The binder covers a mostly helical surface on a putative acetyltransferase from Hyphomicrobiales, reaching onto a neighbouring strand and loop. All structures and binding effects described here come from computation, and none has been measured.

Target: MSKVNIERARSADGAGIATIYLTATAKLGFLPRRHNAADMWHHFSTMPTQQETWVAKHNGRIAAFLAISAGRPNWIDHLYVHPSAQNKNLGALLLDQAKISAPHGFQLWTFRQNRGAQRFYRRHGLTIAERTDGRRNEEHLADLRYVWRPTKGL

Starting binder, an 88-residue miniprotein: MRLEELQKILDELQKITFKNEEDKKLFKHHIENLKKEVEALKKGKDQIEALFSVDLIPDTKEEAELILNAMIEYLQKKLKELKEEQKQ

Modelled complex:
Amino acid sequence: MSKVNIERARSADGAGIATIYLTATAKLGFLPRRHNAADMWHHFSTMPTQQETWVAKHNGRIAAFLAISAGRPNWIDHLYVHPSAQNKNLGALLLDQAKISAPHGFQLWTFRQNRGAQRFYRRHGLTIAERTDGRRNEEHLADLRYVWRPTKGL
Amino acid sequence: MRLEELQKILDELQKITFKNEEDKKLFKHHIENLKKEVEALKKGKDQIEALFSVDLIPDTKEEAELILNAMIEYLQKKLKELKEEQKQ
């Protein structure tokens, strides 16, 4: 019987978070360049001590993570699911946690080429607030800013 | 071979005196993970099985290599930095 638990990430989850990031982004064919691998490992493996981070564990194994930072509204900086754990609703469960953590709303960037993420966010009630040509991001790829706002309890 | 490389990193990390609590906490987990990985490899497990023992789930040998290379490179860089700090 499958069990999914959503937990606040701890330092011990750092290696798993780095692994999910590296494996998930390696599958993205549109990224023109990325940071040095050691720098990425450092950033993601220390993330639980640096910002609000949540993990989805499937049968006790880390399979997805969510990182939130301050903003008006709050930012989702990262939401990644390990490729082998797709179609287990882990992204939706983590997005539900983001709605709990940031009940007044949140925002995020996704690349225009990431059509799967766009469908996912649209399905879960996010709308496009901004479109850019990507001049300001490191990848120089056009991106979209999505926003979630709570619905009035009707 | 990965085993020899990982064993060397583990041995060197265990000799470090960490000066701040954040590094001490972080590297405690790195050392624990390395011990499990090294033990698994010594028992004849392949790289995928060894990563599994530390709650990492690579789908392929290529993913396992990506993860190991990133981790090894990071730890080697950090070891160099930590050793320089101890010379002062």
């Amino acid at each position: 019987m499958s069990k999914v638990n959503i937990e606040r990430a701890r330092s011990a989850d750092g290696a798993g978070i780095a692994t999910i990031y590296l494996t998930a982004t390696a599958k993205l064919g549109f990224l023109p360049r990325r940071h040095n691998a050691a720098d990425m490992w450092h950033h993601f493996s220390t993330m639980p001590t640096q910002q609000e981070t949540w993990v989805a564990k499937h049968n006790g194994r880390i399979a997805a993570f969510l990182a939130i930072s301050a903003g008006r509204p709050n930012w989702i900086d990262h939401l990644y699911v390990h490729p082998s754990a797709q179609n287990k609703n882990l992204g939706a469960l983590l997005l539900d946690q983001a709605k709990i953590s940031a009940p007044h709303g949140f925002q995020l960037w996704t690349f225009r080429q990431n059509r799967g993420a766009q469908r996912f966010y649209r399905r879960h009630g996010l709308t496009i607030a901004e479109r850019t040509d990507g001049r300001r991001n490191e990848e120089h790829l056009a991106d979209l800013r999505y926003v979630w706002r709570p619905t009035k309890g009707l | 071979m990965r085993l020899e490389e990982l064993q060397k990193i583990l041995d060197e990390l265990q000799k470090i005196t960490f000066k701040n609590e954040e590094d001490k906490k972080l590297f405690k987990h790195h050392i624990e993970n390395l011990k499990k990985e090294v033990e698994a490899l010594k028992k004849g497990k392949d790289q995928i099985e060894a990563l599994f023992s530390v709650d990492l789930i690579p789908d392929t040998k290529e993913e396992a290599e990506l993860i190991l290379n990133a981790m090894i490179e990071y730890l080697q860089k950090k070891l160099k930095e930590l050793k320089e700090e101890q010379k002062q």

Problem 1. Do F52K, L56H, A70W and Y74V together reduce the binder's predicted hold on the target?

Solution. Yes, the modelled hold is reduced. In the starting binder, F52 in helix 3 rests on target R61, loop residue L56 on target A15 and T19, and A70 and Y74 in helix 4 on the target helix running through A37 to H42. The variant has no reliable pose, and no single change can be blamed. The starting design remains the current lead.

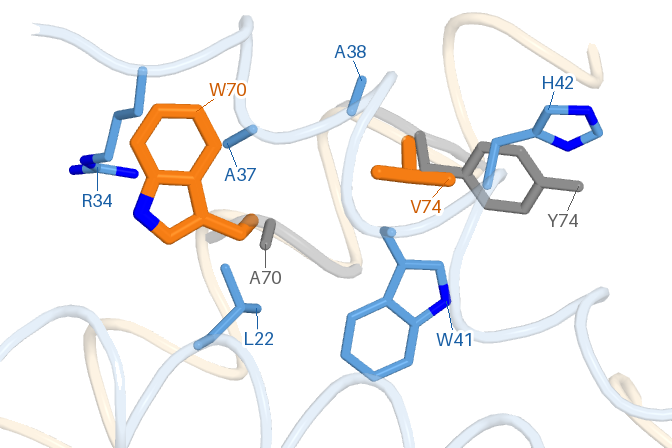
Y74V and A70W are laid onto the earlier pose near target A37, A38, W41 and H42, with old side chains gray, new ones orange and target residues blue. These views use one predicted model apiece and draw its polar contacts as dashes; the text counts only contacts that most of the models share.

Problem 2. Would swapping the current lead for the Y74V variant improve our hit?

Solution. No, the prediction is a setback. Binder Y74 lies against target A38, W41 and H42 and hydrogen-bonds to H42. Valine leaves the pose uncertain, perhaps because it is too short to cover that patch.

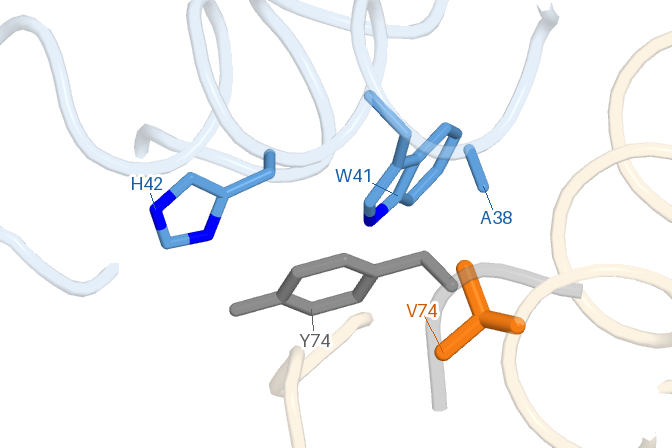
Y74V is shown with target A38, W41 and H42.

Problem 3. How does L56V affect the thermodynamic favourability of binding?

Solution. The computed favourability is essentially unaffected, and the current lead stays. Leucine touches target A15 and T19, whereas valine touches G16, T19 and H82. Binder D55 gains a backbone hydrogen bond with target I62, while binder D59 loses its bond to the backbone of target S84. The loop seems to accommodate either side chain.

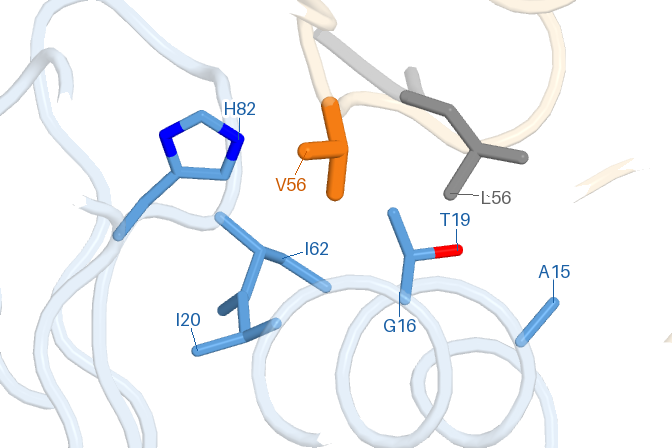
L56V is shown among target A15, G16, T19 and H82.

Problem 4. Is the A70Q variant expected to keep, gain or lose binding?

Solution. It is likely to lose binding. Binder A70 sits against target A37, and with glutamine no dependable pose emerges. A longer, polar side chain may fit poorly where these helices meet.

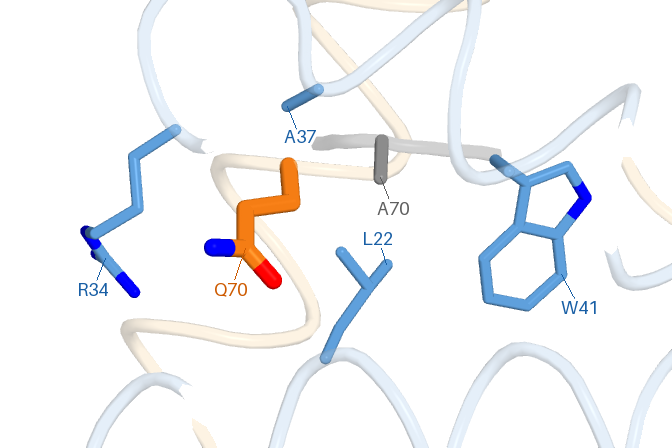
A70Q is shown near target L22, R34, A37 and W41.

Problem 5. Does Y74N favour or disfavour binding?

Solution. It is predicted to disfavour binding, and the binder's placement becomes uncertain. Asparagine can form hydrogen bonds, but it probably cannot replace the broad ring that lies on target A38, W41 and H42.

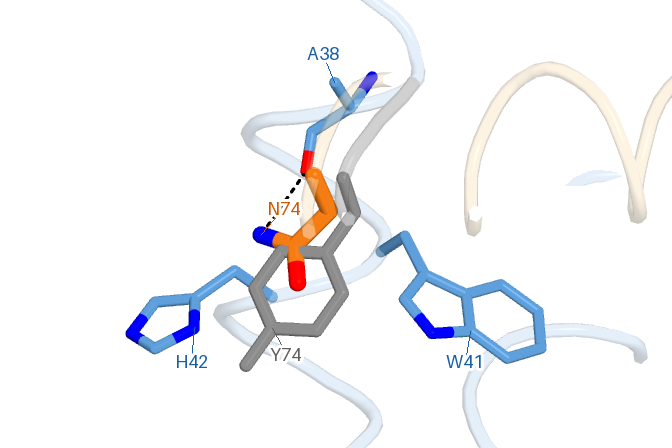
Y74N is shown beside target A38, W41 and H42.

Problem 6. Does Y74I loosen the binder's grip?

Solution. Yes, the predicted grip is looser, again without a trustworthy pose. Isoleucine is hydrophobic but branched rather than flat, which suggests that the patch around target W41 needs the right shape as well as a greasy surface.

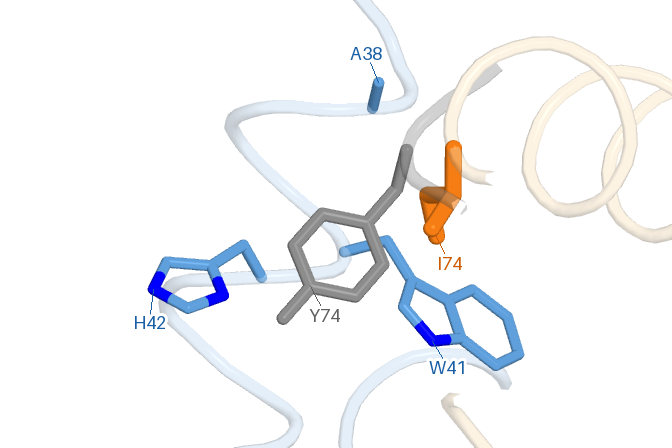
Y74I is shown against target A38, W41 and H42.

Problem 7. Would the L66M variant improve on the current lead?

Solution. No, it is a lateral move in the predictions and is not kept. Both hydrophobic side chains reach from helix 4 to target L22. Elsewhere, binder L56 leaves target T19, and binder D59 loses its packing and backbone-directed hydrogen bond at target S84, at no evident cost.

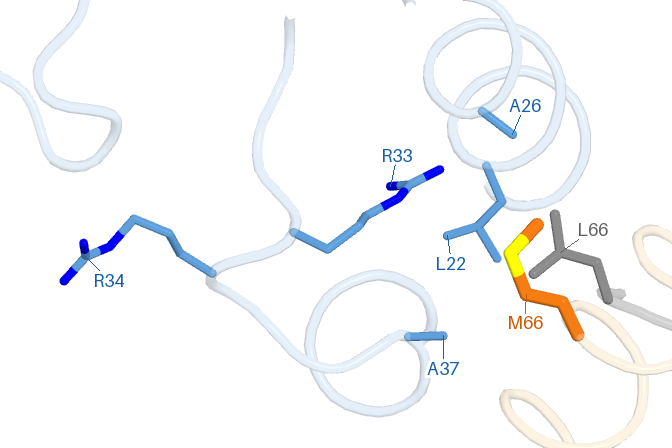
L66M is shown near target L22, A26 and A37.

Problem 8. What does F52R do to the favourability of binding?

Solution. The computed favourability rises sharply, and this variant becomes the current lead. Phenylalanine rests on target R61, while arginine only grazes it. Binder I57 now also packs against target I20 and A63, and binder E63 hydrogen-bonds to target H82. The binder gives up L26's contact with target T46, L56's with T19 and D59's bond to the S84 backbone. The benefit may be indirect, with loss of the ring letting the neighbouring loop settle more snugly.

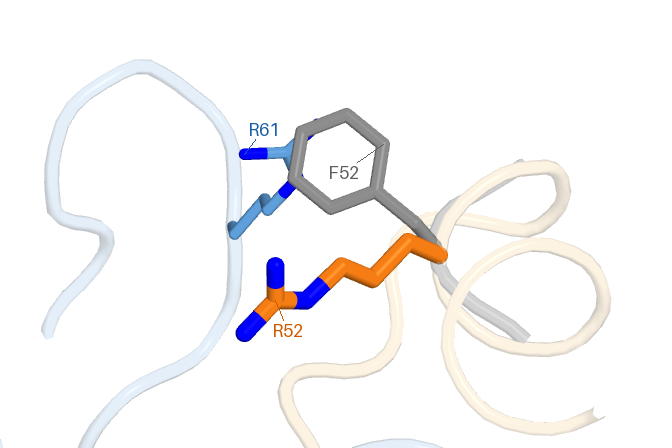
F52R is shown beside target R61.

Problem 9. Should we expect I57L to keep, gain or lose binding?

Solution. A loss is expected. In the binder's loop, I57 nestles among target I20, R61, A63 and H82. Leucine keeps the backbone hydrogen bond to H82 but packs only against R61, and binder E63 loses its bond to H82. The two side chains are isomers, so the position of the branch probably matters.

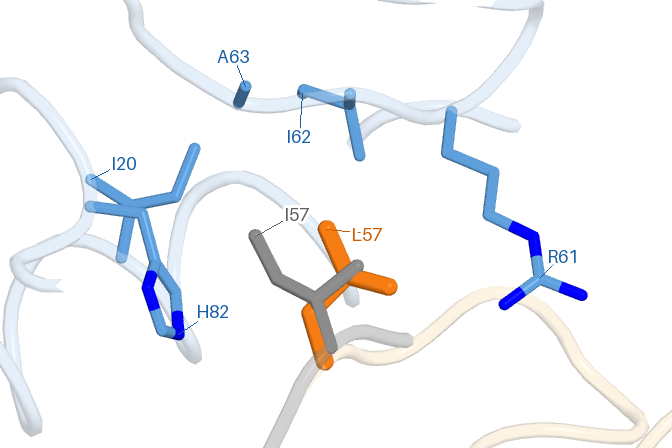
I57L is shown among target I20, R61, A63 and H82.

Problem 10. Does Y74F work for or against binding?

Solution. It is predicted to favour binding and is carried forward. Both rings cover target A38, W41 and H42. In the lead entering this trial, tyrosine already lacks its hydrogen bond to H42, so the hydroxyl may be dispensable. In helix 2, binder L26 regains target T46, and binder H29 packs against and hydrogen-bonds to target S11.

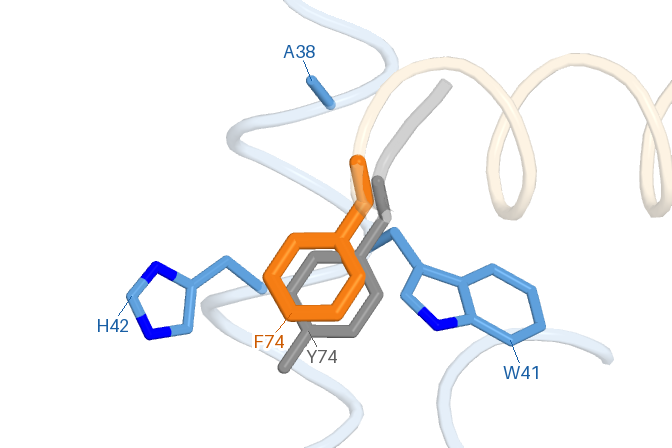
Y74F is shown with target A38, W41 and H42.

Problem 11. Do E22L, I57Y, E63Q and A70Y together weaken the hold?

Solution. Yes, the modelled hold weakens. E22L removes a hydrogen bond from helix 2 to target Q50. Binder Y57 keeps the backbone bond to target H82 but packs on R61 and I62, leaving I20 and A63. Binder Q63 still touches target T23, and Y70 extends from target W41 to L22, A37 and M40. Binder L26 and H29 lose their links to target T46 and S11. The changes cannot be judged separately, but wider contact at one position evidently need not improve the whole.

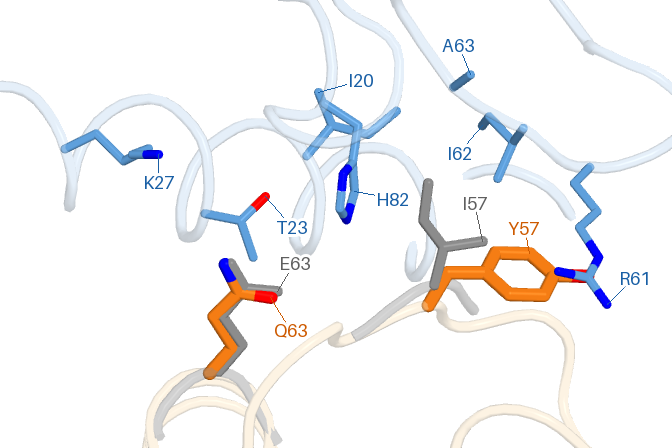
I57Y and E63Q are shown near target I20, T23, R61, I62 and H82.

Problem 12. Would adopting E63R improve our hit?

Solution. No, a large setback is predicted. At the start of helix 4, arginine keeps glutamate's contact with target T23 and adds P83. However, binder I57 loses its packing on target A63 and H82, and binder D59 its hydrogen bond to target S84. Target K27, which pairs with E63 in the starting design, is nearby, so a long positive side chain may be repelled and disturb the loop.

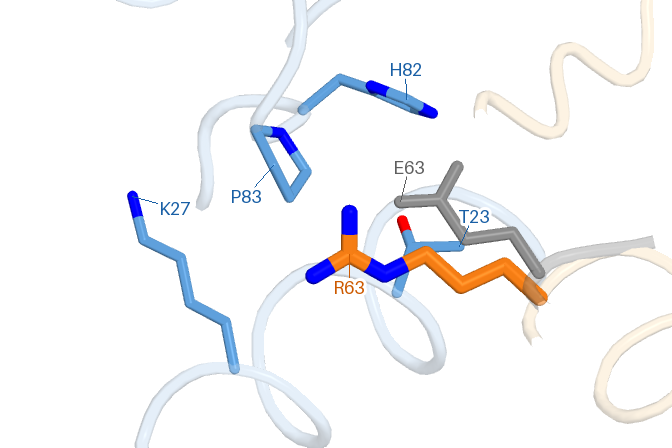
E63R is shown with target T23, K27, H82 and P83.

Problem 13. How do L3E, K25E, N33D and K78R affect the favourability of binding?

Solution. It goes up in the calculation, and all four enter the current lead. Binder positions 3 and 78 make no lasting target contact before or after, and position 33 still only brushes target A15. In helix 2, E25 packs against and hydrogen-bonds to target S11, which lysine does not. Binder D55 also gains contact with target R61. The S11 bond is a plausible contributor, but no trial isolates it.

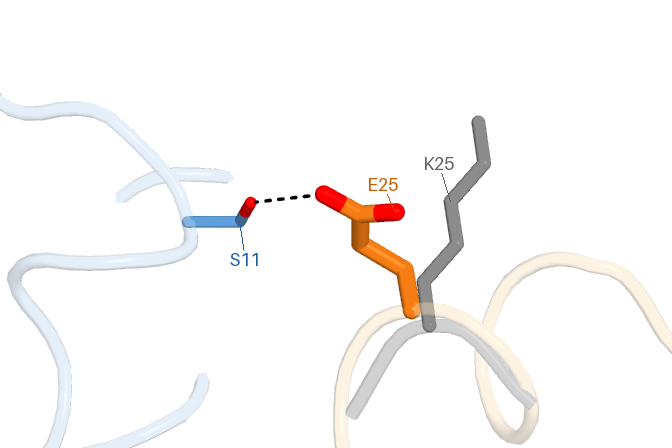
K25E is shown beside target S11.

Problem 14. With L26M, L66K, F74L and K77R, is binding expected to be kept, gained or lost?

Solution. A heavy loss is expected, with no credible pose. In the current lead, binder L26 touches target T46, L66 touches L22, F74 covers the W41 patch, and K77 forms a salt bridge with D39. Removing the ring or placing a charge against target L22 could each hurt, but their effects cannot be separated here.

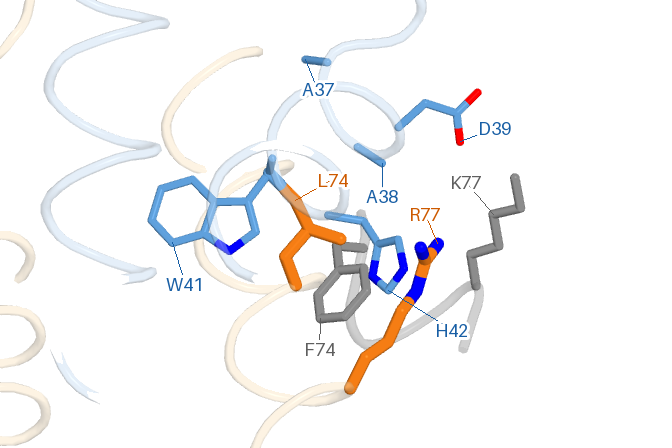
F74L and K77R are shown near target A38, D39, W41 and H42.

Problem 15. Does L26E favour or disfavour binding?

Solution. The prediction is that it disfavours binding, so leucine stays. Leucine packs against target T46, whereas glutamate merely skims target H42. Binder A70 gains contact with target W41, but binder E25 loses its packing on target S11. A carboxylate is probably a poor substitute for this nonpolar contact.

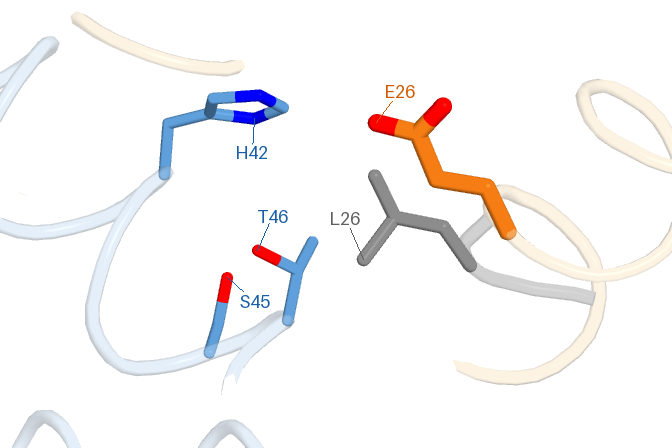
L26E is shown near target H42, S45 and T46.

The best design is that of trial 13, carrying L3E, K25E, N33D, F52R, Y74F and K78R. It has a confidently modelled interface and is predicted to bind far better than the start.

Final binder: MREEELQKILDELQKITFKNEEDKELFKHHIEDLKKEVEALKKGKDQIEALRSVDLIPDTKEEAELILNAMIEFLQKRLKELKEEQKQ

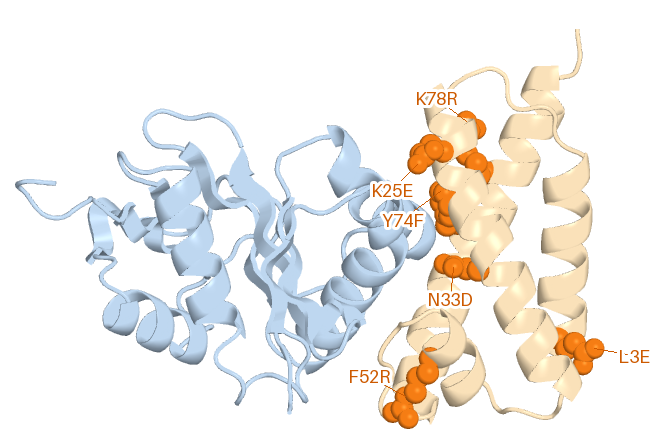
The final complex is shown with the target pale blue, the binder pale orange and side chains that differ from the start as orange spheres.

The predictions favour an aromatic ring at binder position 74, preferably phenylalanine, over target A38, W41 and H42, and isoleucine at 57 among target I20, R61, A63 and H82. They prefer arginine to phenylalanine at 52, leucine to glutamate at 26, and alanine to glutamine at 70. Positions 56 and 66 tolerate the conservative hydrophobic changes tried.

In the final model, binder I67 and M71 add nonpolar packing on target W41. Polar contacts surround this core: binder E25 and H29 with target S11, D55 with R61, D59 with S84, E63 with H82, and K77 with D39. Above all, the predictions argue against non-aromatic side chains at 74, reshaping I57, and arginine at 63.